Designing a minibinder against a Luteipulveratus DUF3806 domain-containing protein

Target sequence: MTEQDIRIAPVGDHERSVLHEWLDDAHQWGIDLDDLASLERAYEGYFDKVLATDPDDREDPTAVCTMIGLALGEHLVRHSALEWRVVTDPEGTDLALSTPAEDAILYPADPVMDAWSGQQRGWLQAWATELIRGVNEVHR

Starting binder sequence: MELENNKIYIYLKSKDGTYYKVEGYKLEDNKLIVKLSNGTSVLVKDKVTEEDVLNYIGYLSEIIKKVLEYLKKQ

Computed backbone of the complex, before any changes:
Amino acid sequence: MTEQDIRIAPVGDHERSVLHEWLDDAHQWGIDLDDLASLERAYEGYFDKVLATDPDDREDPTAVCTMIGLALGEHLVRHSALEWRVVTDPEGTDLALSTPAEDAILYPADPVMDAWSGQQRGWLQAWATELIRGVNEVHR
Amino acid sequence: MELENNKIYIYLKSKDGTYYKVEGYKLEDNKLIVKLSNGTSVLVKDKVTEEDVLNYIGYLSEIIKKVLEYLKKQ
Repeated sequence: MTEQDIRIAPVGDHERSVLHEWLDDAHQWGIDLDDLASLERAYEGYFDKVLATDPDDREDPTAVCTMIGLALGEHLVRHSALEWRVVTDPEGTDLALSTPAEDAILYPADPVMDAWSGQQRGWLQAWATELIRGVNEVHR
Repeated sequence: MELENNKIYIYLKSKDGTYYKVEGYKLEDNKLIVKLSNGTSVLVKDKVTEEDVLNYIGYLSEIIKKVLEYLKKQ
């Protein structure tokens, strides 16, 4: 990424509405946005559900992992200096997290999708806790 | 030594406004070193053992701090 390829903008009404719909889905899944343990249980519960399903019948995990990622992102916004932004690069536009100084970009679905692909468990609470600590230390 | 879980998922901004992805970390000669997407390596912490790095998440806050400090001076 270069400066010419990146544009960061505030979240508008459309993006806020889309985010709200995903967070409503997260609530229906039993996720408490202020409780990292509930997020980790949702991730690991979905992982167990998929493993219990015949490999030939398993669904694409992308929507569920995106839902969990956006819920994780909202938790990060509530507990750190991170804020929602709309980030545009040559490949498209997406919701992301940044700081008030815009010195960091994090796509919150990325760690969830990558952990899923690597069949990783037990990571989410520790990762989020350490990320919050690091962001808040740097941006006090 | 090569580490199995070395992804960090964060892009950090340099002094010139360019964002670099923090691609991962490795342990060399008891030093925790982080690689950026431009090929640069940043020393995060020394006197780190292999056992310490198995839980790389415990160094995430230090990685963010050190990489931002480095990039702001470049």

All structures and outcomes here are computed predictions, and none has been tested by experiment.

1. Modeling suggests that, with Y9F and Y19S, the binder loses much of its affinity. In the starting design, the binder's loop residue Y9 rests against target D110, P111, D114 and W127, while Y19, on its second strand, covers target I6, I8, E102 and I105 and hydrogen-bonds to the E102 backbone. Without that hydroxyl at 9 and ring at 19, no reliable pose emerges. Either loss could be responsible, and both tyrosines stay.

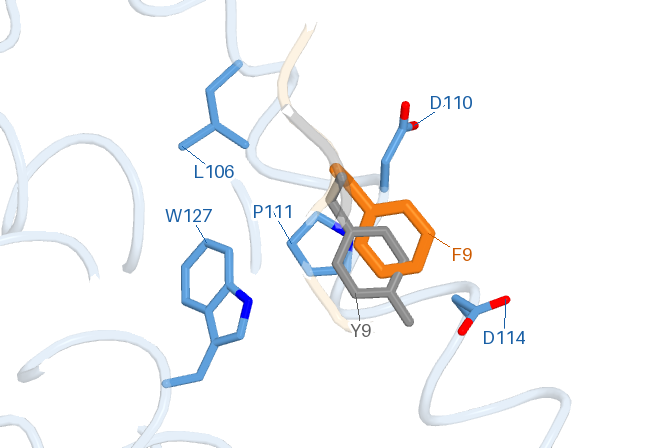
Y9F beside target D110, P111, D114 and W127, with the old side chain gray, the new one orange and target residues blue. Only one of the repeated predictions is pictured each time, with dashes for its possible hydrogen bonds; the text counts only contacts that most of the models share.

2. According to the prediction, I10E with I64M makes the binder worse at holding the target. I10, on the binder's first strand, lies against target L131. Glutamate instead meets target Y107, pairs its backbone with I105 and brings a negative charge near D110, a plausible penalty. M64, on the binder's second helix, reaches target V135 and V138 where isoleucine made only glancing contact, but binder K7 loses its salt bridge to target D114. Neither replacement is kept.

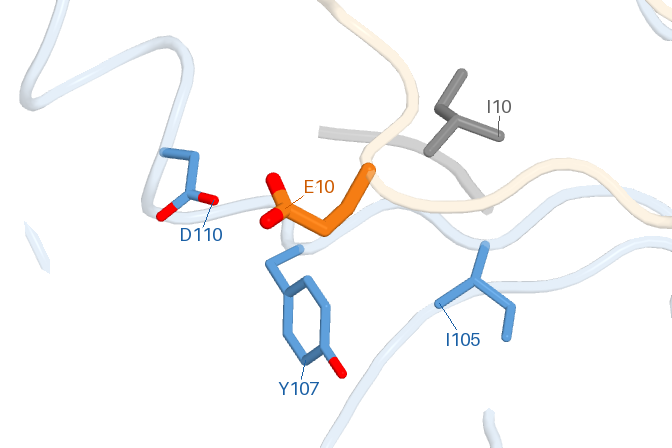
I10E near target I105, Y107 and D110, with the old binder laid onto the new pose.

3. For the candidate carrying I57E and L68F, predicted binding is stronger than that of the best design so far. The binder's loop residue 57 gives up packing against target A126, W127 and E130, and only grazes E130. F68, on the second helix, meets target D103 and V138 just as leucine did, perhaps filling that space better, and binder I64 settles against target L131. The contacts do not show which replacement helps; both are carried forward.

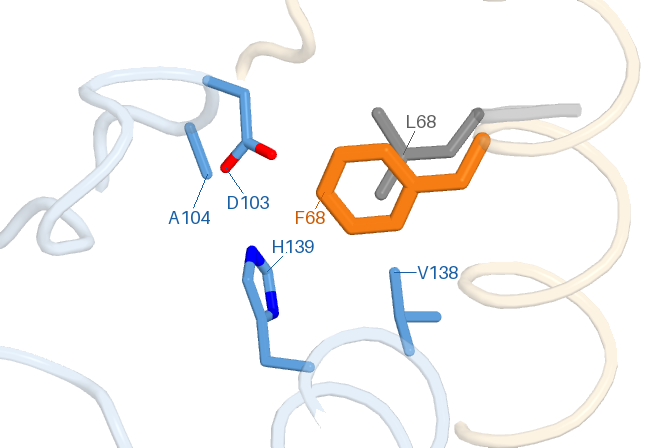
L68F with target D103, A104, V138 and H139.

4. Computed for Y19F: essentially unaltered binding. Removing the hydroxyl costs the hydrogen bond to the target's E102 backbone, but the ring stays against target I6, D103 and I105 and adds I8 and A104. This largely nonpolar patch seems to need the ring more than the hydroxyl. With nothing gained, Y19 remains.

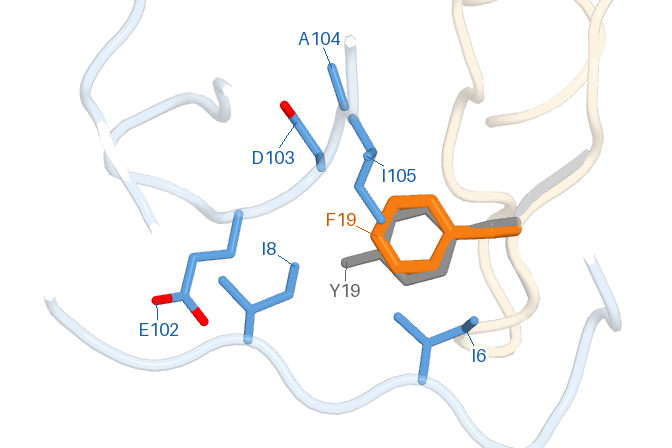
Y19F among target I6, I8, E102, D103, A104 and I105.

5. The pairing of Y9Q and Y11K is worth a look, because it leaves predicted binding about where it was. Q9 loses target W127 but keeps D110 and P111 and, like the tyrosine it replaces, hydrogen-bonds to D114. K11, on the first strand, loses the ring's packing against target I105 and Y107 but retains the backbone pairing with I105. Those preserved hydrogen bonds may be why both rings can go. The candidate is not adopted.

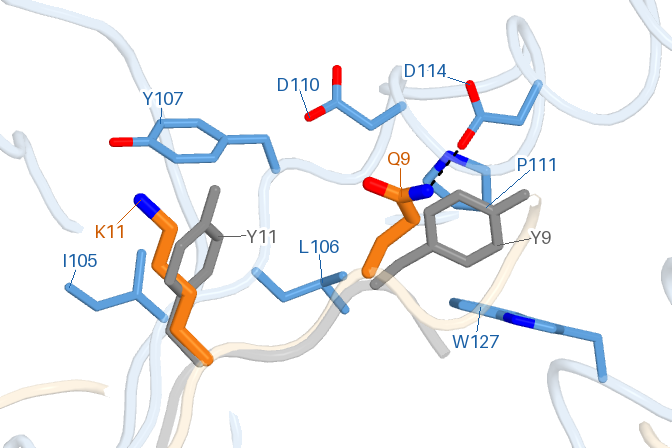
Y9Q and Y11K with target I105, Y107, D110, P111, D114 and W127.

6. With I10Q, the modeled binder loses a great deal of affinity. I10 now sits against target A104; glutamine leaves it for Y107 and a backbone bond to I105, and the whole pose shifts. Binder Y9 slides onto the target's A104–L106 strand, while binder N5 and K7 let go of target Q120 and D114. Since a neutral amide does this, the trouble with glutamate was probably more than charge: this position seems to want a nonpolar side chain. I10 stays.

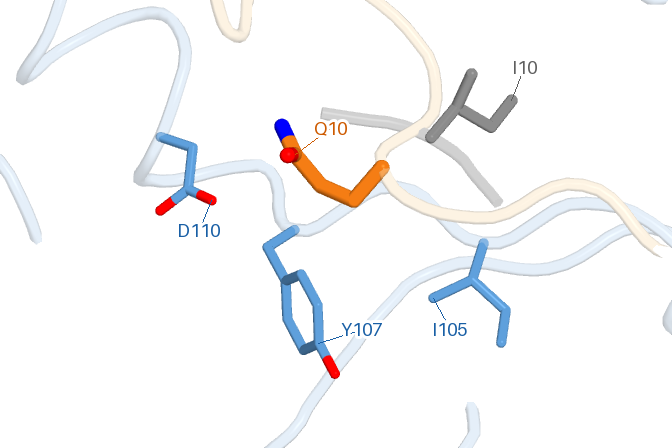
I10Q near target I105, Y107 and D110, with the old binder laid onto the new pose.

7. According to the prediction, E4Q with Y59F makes the binder no better or worse at holding the target. Both sit in binder loops. Position 4 has no lasting contact as either residue, and position 59 goes from brushing target E130 to a backbone hydrogen bond with it. Neither the charge nor the hydroxyl appears to matter much, and the best design so far is unchanged.

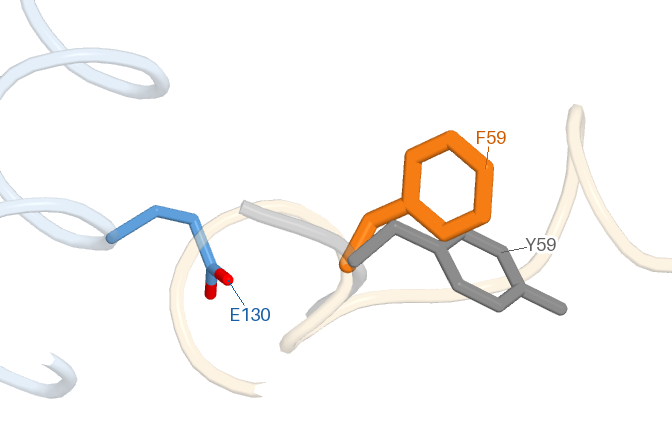
Y59F beside target E130.

8. Y9L and I10F together give weaker predicted binding than the best design so far. L9 touches only target D110, giving up P111, W127 and the hydrogen bond to D114, which leucine's side chain cannot make. The bulkier F10 trades target A104 for L106 and L131, and binder N5 and K7 again lose their partners. The missing hydrogen bond is a reasonable suspect, though crowding at 10 could also contribute. Both are dropped.

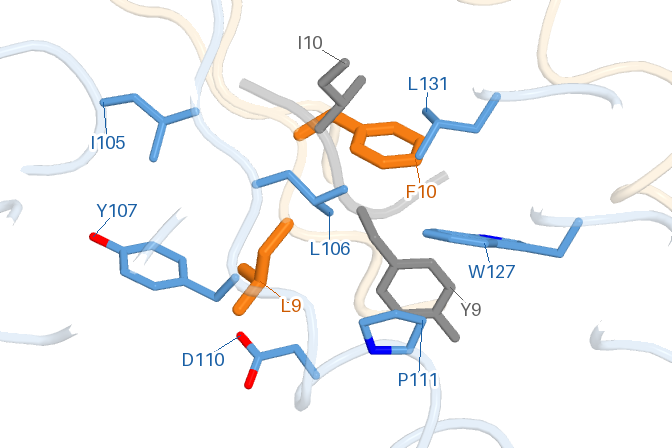
Y9L and I10F with target I105, Y107, D110, P111, W127 and L131.

9. Computed for K7E and Y56P: little change in binding. Reversing the charge at loop position 7 removes the salt bridge to target D114, and binder N5 loses target Q120. Position 56, in another loop, makes no steady contact before or after. These polar links of N5 and K7 therefore look dispensable, and their loss alone probably does not explain the earlier setbacks. Neither replacement is taken up.

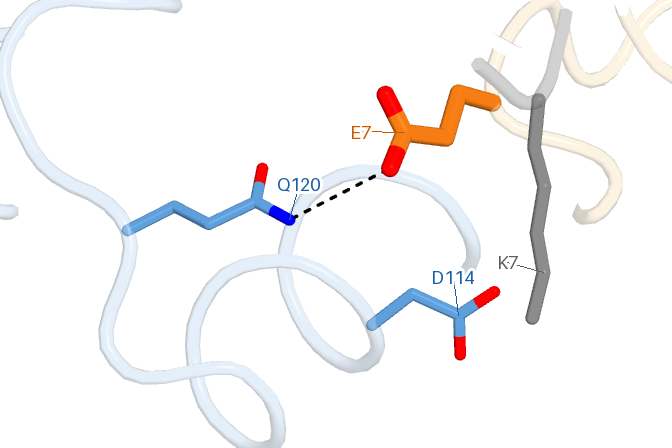
K7E with target D114 and Q120.

10. L60F is worth a look, because it improves predicted binding. On the binder's second helix, phenylalanine meets the same target residues as leucine: W127, E130 and L131. A broad aromatic ring plausibly fits this tryptophan and leucine surface more closely. Binder I8 gains a backbone hydrogen bond to target W127 and binder Y56 comes against target E130, although binder S61 loses its hydrogen bonds to E130. F60 is carried forward.

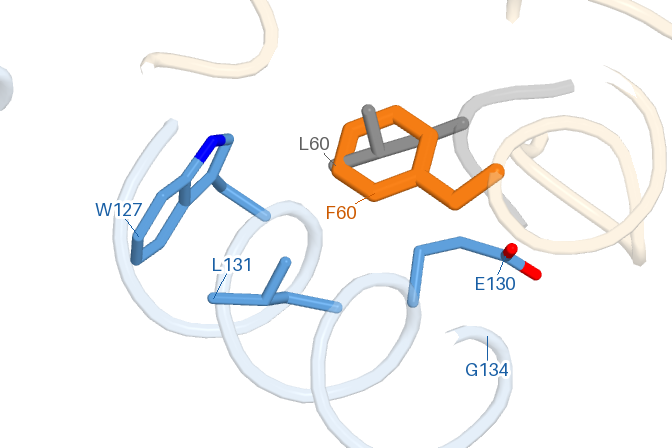
L60F with target W127, E130, L131 and G134.

11. Modeling suggests that, upon I10L, the binder retains its affinity. The side chain exchanges target A104 for L131, and binder Y19 also loses touch with A104. Leucine matches isoleucine in size and nonpolar character, which probably explains why it is tolerated where glutamine was not. It offers no advantage, so I10 stays.

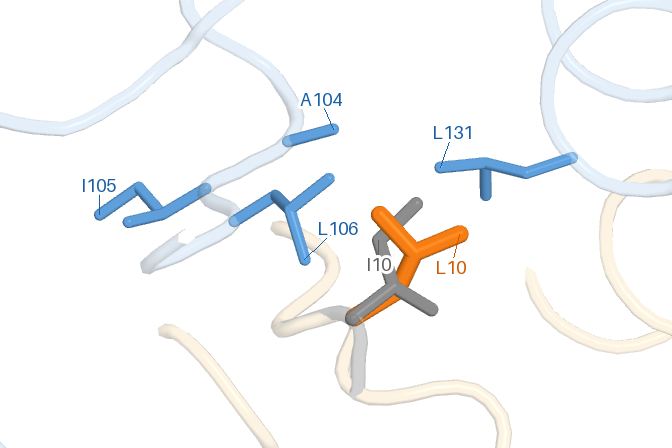
I10L with target A104, I105, L106 and L131.

12. According to the prediction, Y9K makes the binder far worse at holding the target. Lysine abandons the tyrosine's place against target P111, D114 and W127, forming salt bridges with target D89 and E91, touching Y107 and making a backbone hydrogen bond with D110. The pose shifts, and binder I8 and I10 lose target W127 and A104. The new salt bridges apparently cannot make up for the displaced loop, and Y9 is retained.

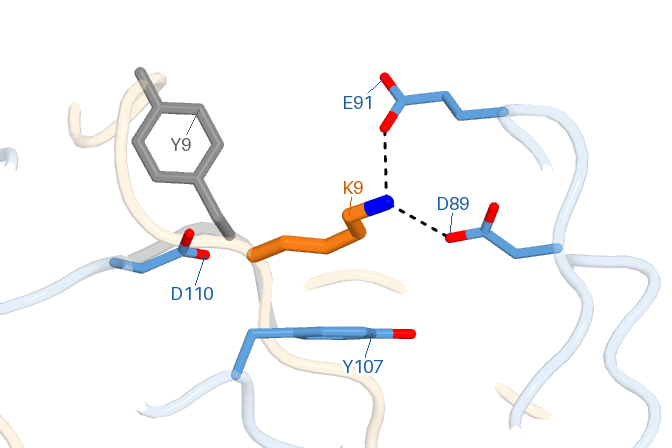
Y9K with target D89, E91, Y107 and D110, with the old binder laid onto the new pose.

13. The next candidate combines I8L and F60L, and its predicted binding is weaker than that of the best design so far. The binder's loop residue 8 loses its backbone hydrogen bond to target W127 and now only skims it. L60 keeps target W127 and E130 but no longer reaches L131. Undoing the helpful phenylalanine is the likelier cause, though I8L is not tested separately. Neither is kept.

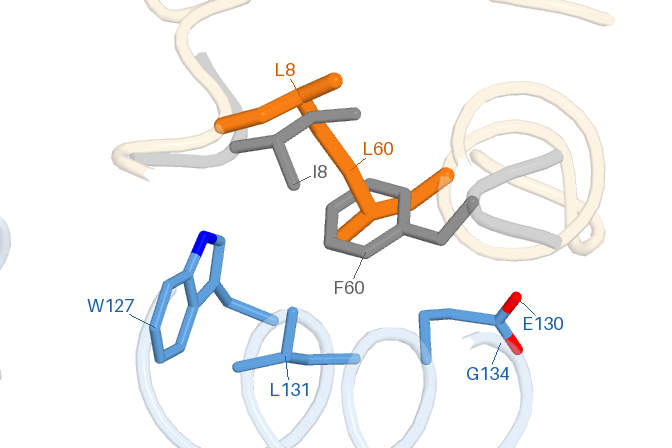
F60L and I8L with target W127, E130, L131 and G134.

14. Computed for Y11K and F60L: weaker binding. K11 again holds the backbone pairing with target I105 while losing the ring's contacts with I105 and Y107. L60 touches target W127, E130 and L131, as phenylalanine did, but binder I8, L12 and Y56 lose their holds on target W127, A104 and E130, respectively. Y11K was tolerated alongside Y9Q, so suspicion again falls on leucine at 60. The candidate is set aside.

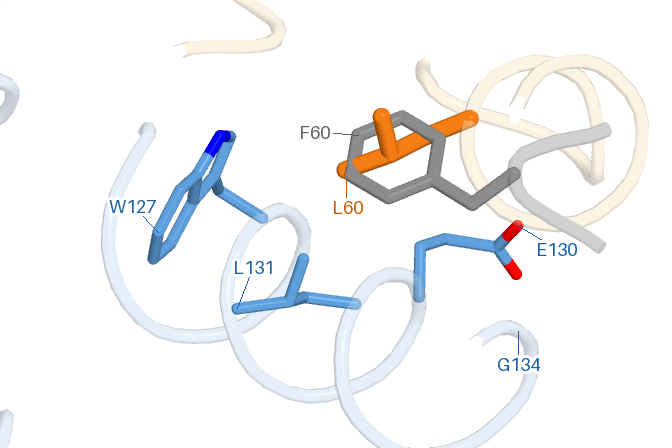
F60L with target W127, E130, L131 and G134.

15. Combining Y9K with Y19F is worth a look, because it severely impairs predicted binding. K9 once more leaves target D114 and W127 for D89 and E91, and the pose shifts. F19 loses the hydrogen bond to target E102 but stays against I6 and I105 and pairs its backbone with target Q4. The result resembles Y9K alone, so the lysine is very likely responsible. Both tyrosines remain.

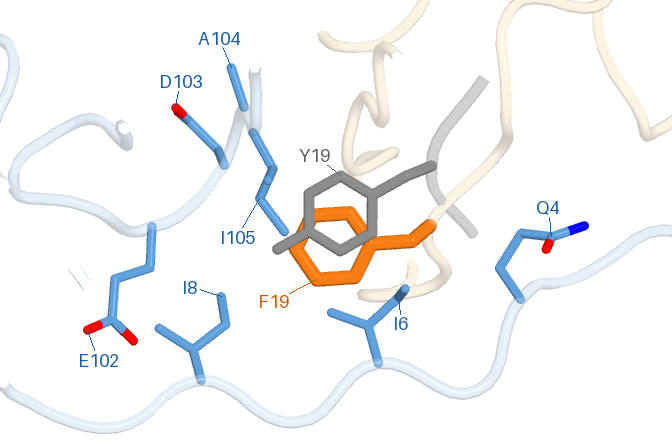
Y19F with target Q4, I6, I8, E102, D103, A104 and I105.

16. With Y19F and F60K, the modeled binder keeps about the same affinity. F19 stays on its usual patch, minus the bond to target E102. K60 loses target L131 but lies along W127 and E130 and makes a backbone hydrogen bond to E130, while binder I64 picks up L131. Lysine's long aliphatic stem and positive charge may suit this partly acidic surface, so an aromatic ring is not the only solution. The best design so far stands.

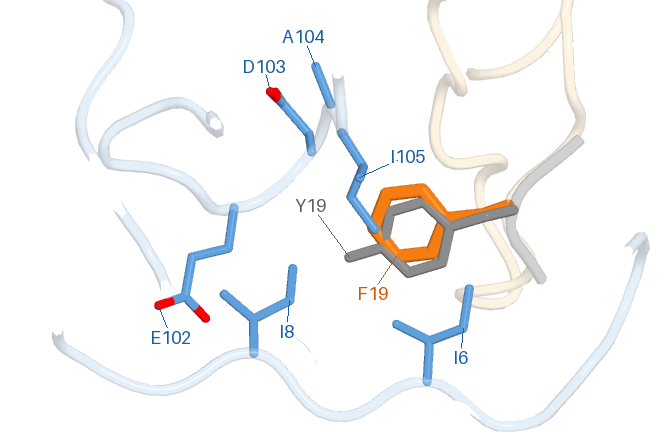
Y19F, from the candidate that also carries F60K, with target I6, I8, E102, D103, A104 and I105.

17. According to the prediction, Y19F alone, now with F60 in place, makes the binder neither better nor worse at holding the target. The ring keeps target I6, D103, A104 and I105, adds I8 and loses the hydrogen bond to E102. The hydroxyl again looks optional, which suggests that Y19F was not masking a cost of F60K. Y19 stays.

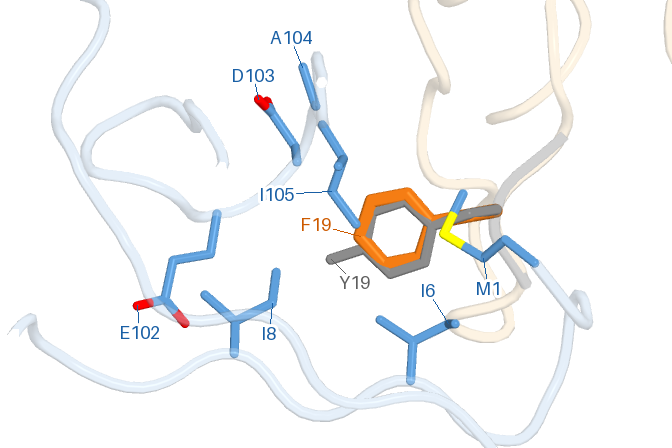
Y19F with target M1, I6, I8, E102, D103, A104 and I105.

18. For I8P with E57I, predicted binding is much weaker than that of the best design so far. P8 loses the backbone hydrogen bond to target W127 and only brushes L106, W127 and L131. I57 rests against target A126, where glutamate lightly touched E130 and R133, and binder K7 and Y56 lose their contacts. Proline lacks a backbone NH and may distort the loop leading into Y9, but the loss of glutamate could matter too. Neither is adopted.

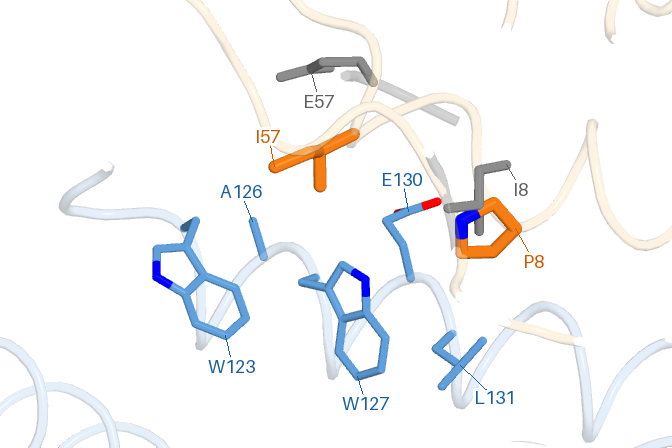
E57I and I8P with target W123, A126, W127, E130 and L131, with the old binder laid onto the new pose.

19. Computed for I8L and Y56K: tighter binding. L8 makes only light contact with target L106, W127 and L131, and the backbone hydrogen bond to W127 passes to binder K7. K56 gives up the tyrosine's packing against target A126 and E130 and finds no steady partner, while binder T18 gains target T2. A positive charge near the acidic target helix might help, but the contacts do not really explain the gain or assign it to either replacement. Both are kept.

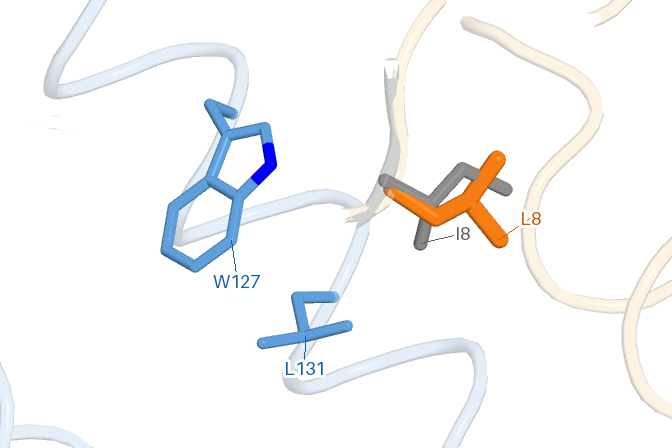
I8L with target W127 and L131.

That candidate is the best overall. It carries I8L, Y56K, I57E, L60F and L68F, has a confidently modeled interface and is predicted to bind far better than the starting design.

Final binder sequence: MELENNKLYIYLKSKDGTYYKVEGYKLEDNKLIVKLSNGTSVLVKDKVTEEDVLNKEGYFSEIIKKVFEYLKKQ

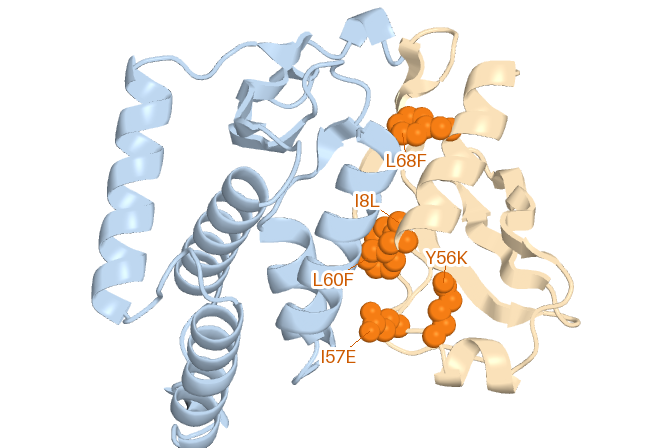
The final complex, with the target pale blue, the binder pale orange and side chains that differ from the start as orange spheres.

The predictions favor a binder that pairs a strand with the target's D103–I105 stretch, through the backbones of binder Y11 and K13, and lays a helix along target W127 to V138. On that strand, position 10 is best served by a mid-sized aliphatic residue, isoleucine or leucine. Binder position 9 appears to need a neutral side chain that can hydrogen-bond to target D114: tyrosine or, in the one pairing tried, glutamine. At binder position 19, either tyrosine or phenylalanine covers target I6 and I105.

On the binder's helix, phenylalanine at 60 is favored over leucine against target W127 and L131, with lysine apparently tolerated. Binder I64 and F68 supply nonpolar contact around target V138, while binder E57 and K65 form salt bridges with target R133 and E137. F68 and E57 were favored only as a pair, as were L8 and K56.

The predictions argue most clearly against lysine at binder position 9 and glutamine at 10, each of which displaces the binder. Glutamate or phenylalanine at 10, phenylalanine or leucine at 9, serine at 19 and proline at 8 also look best avoided, though each was seen only alongside another replacement.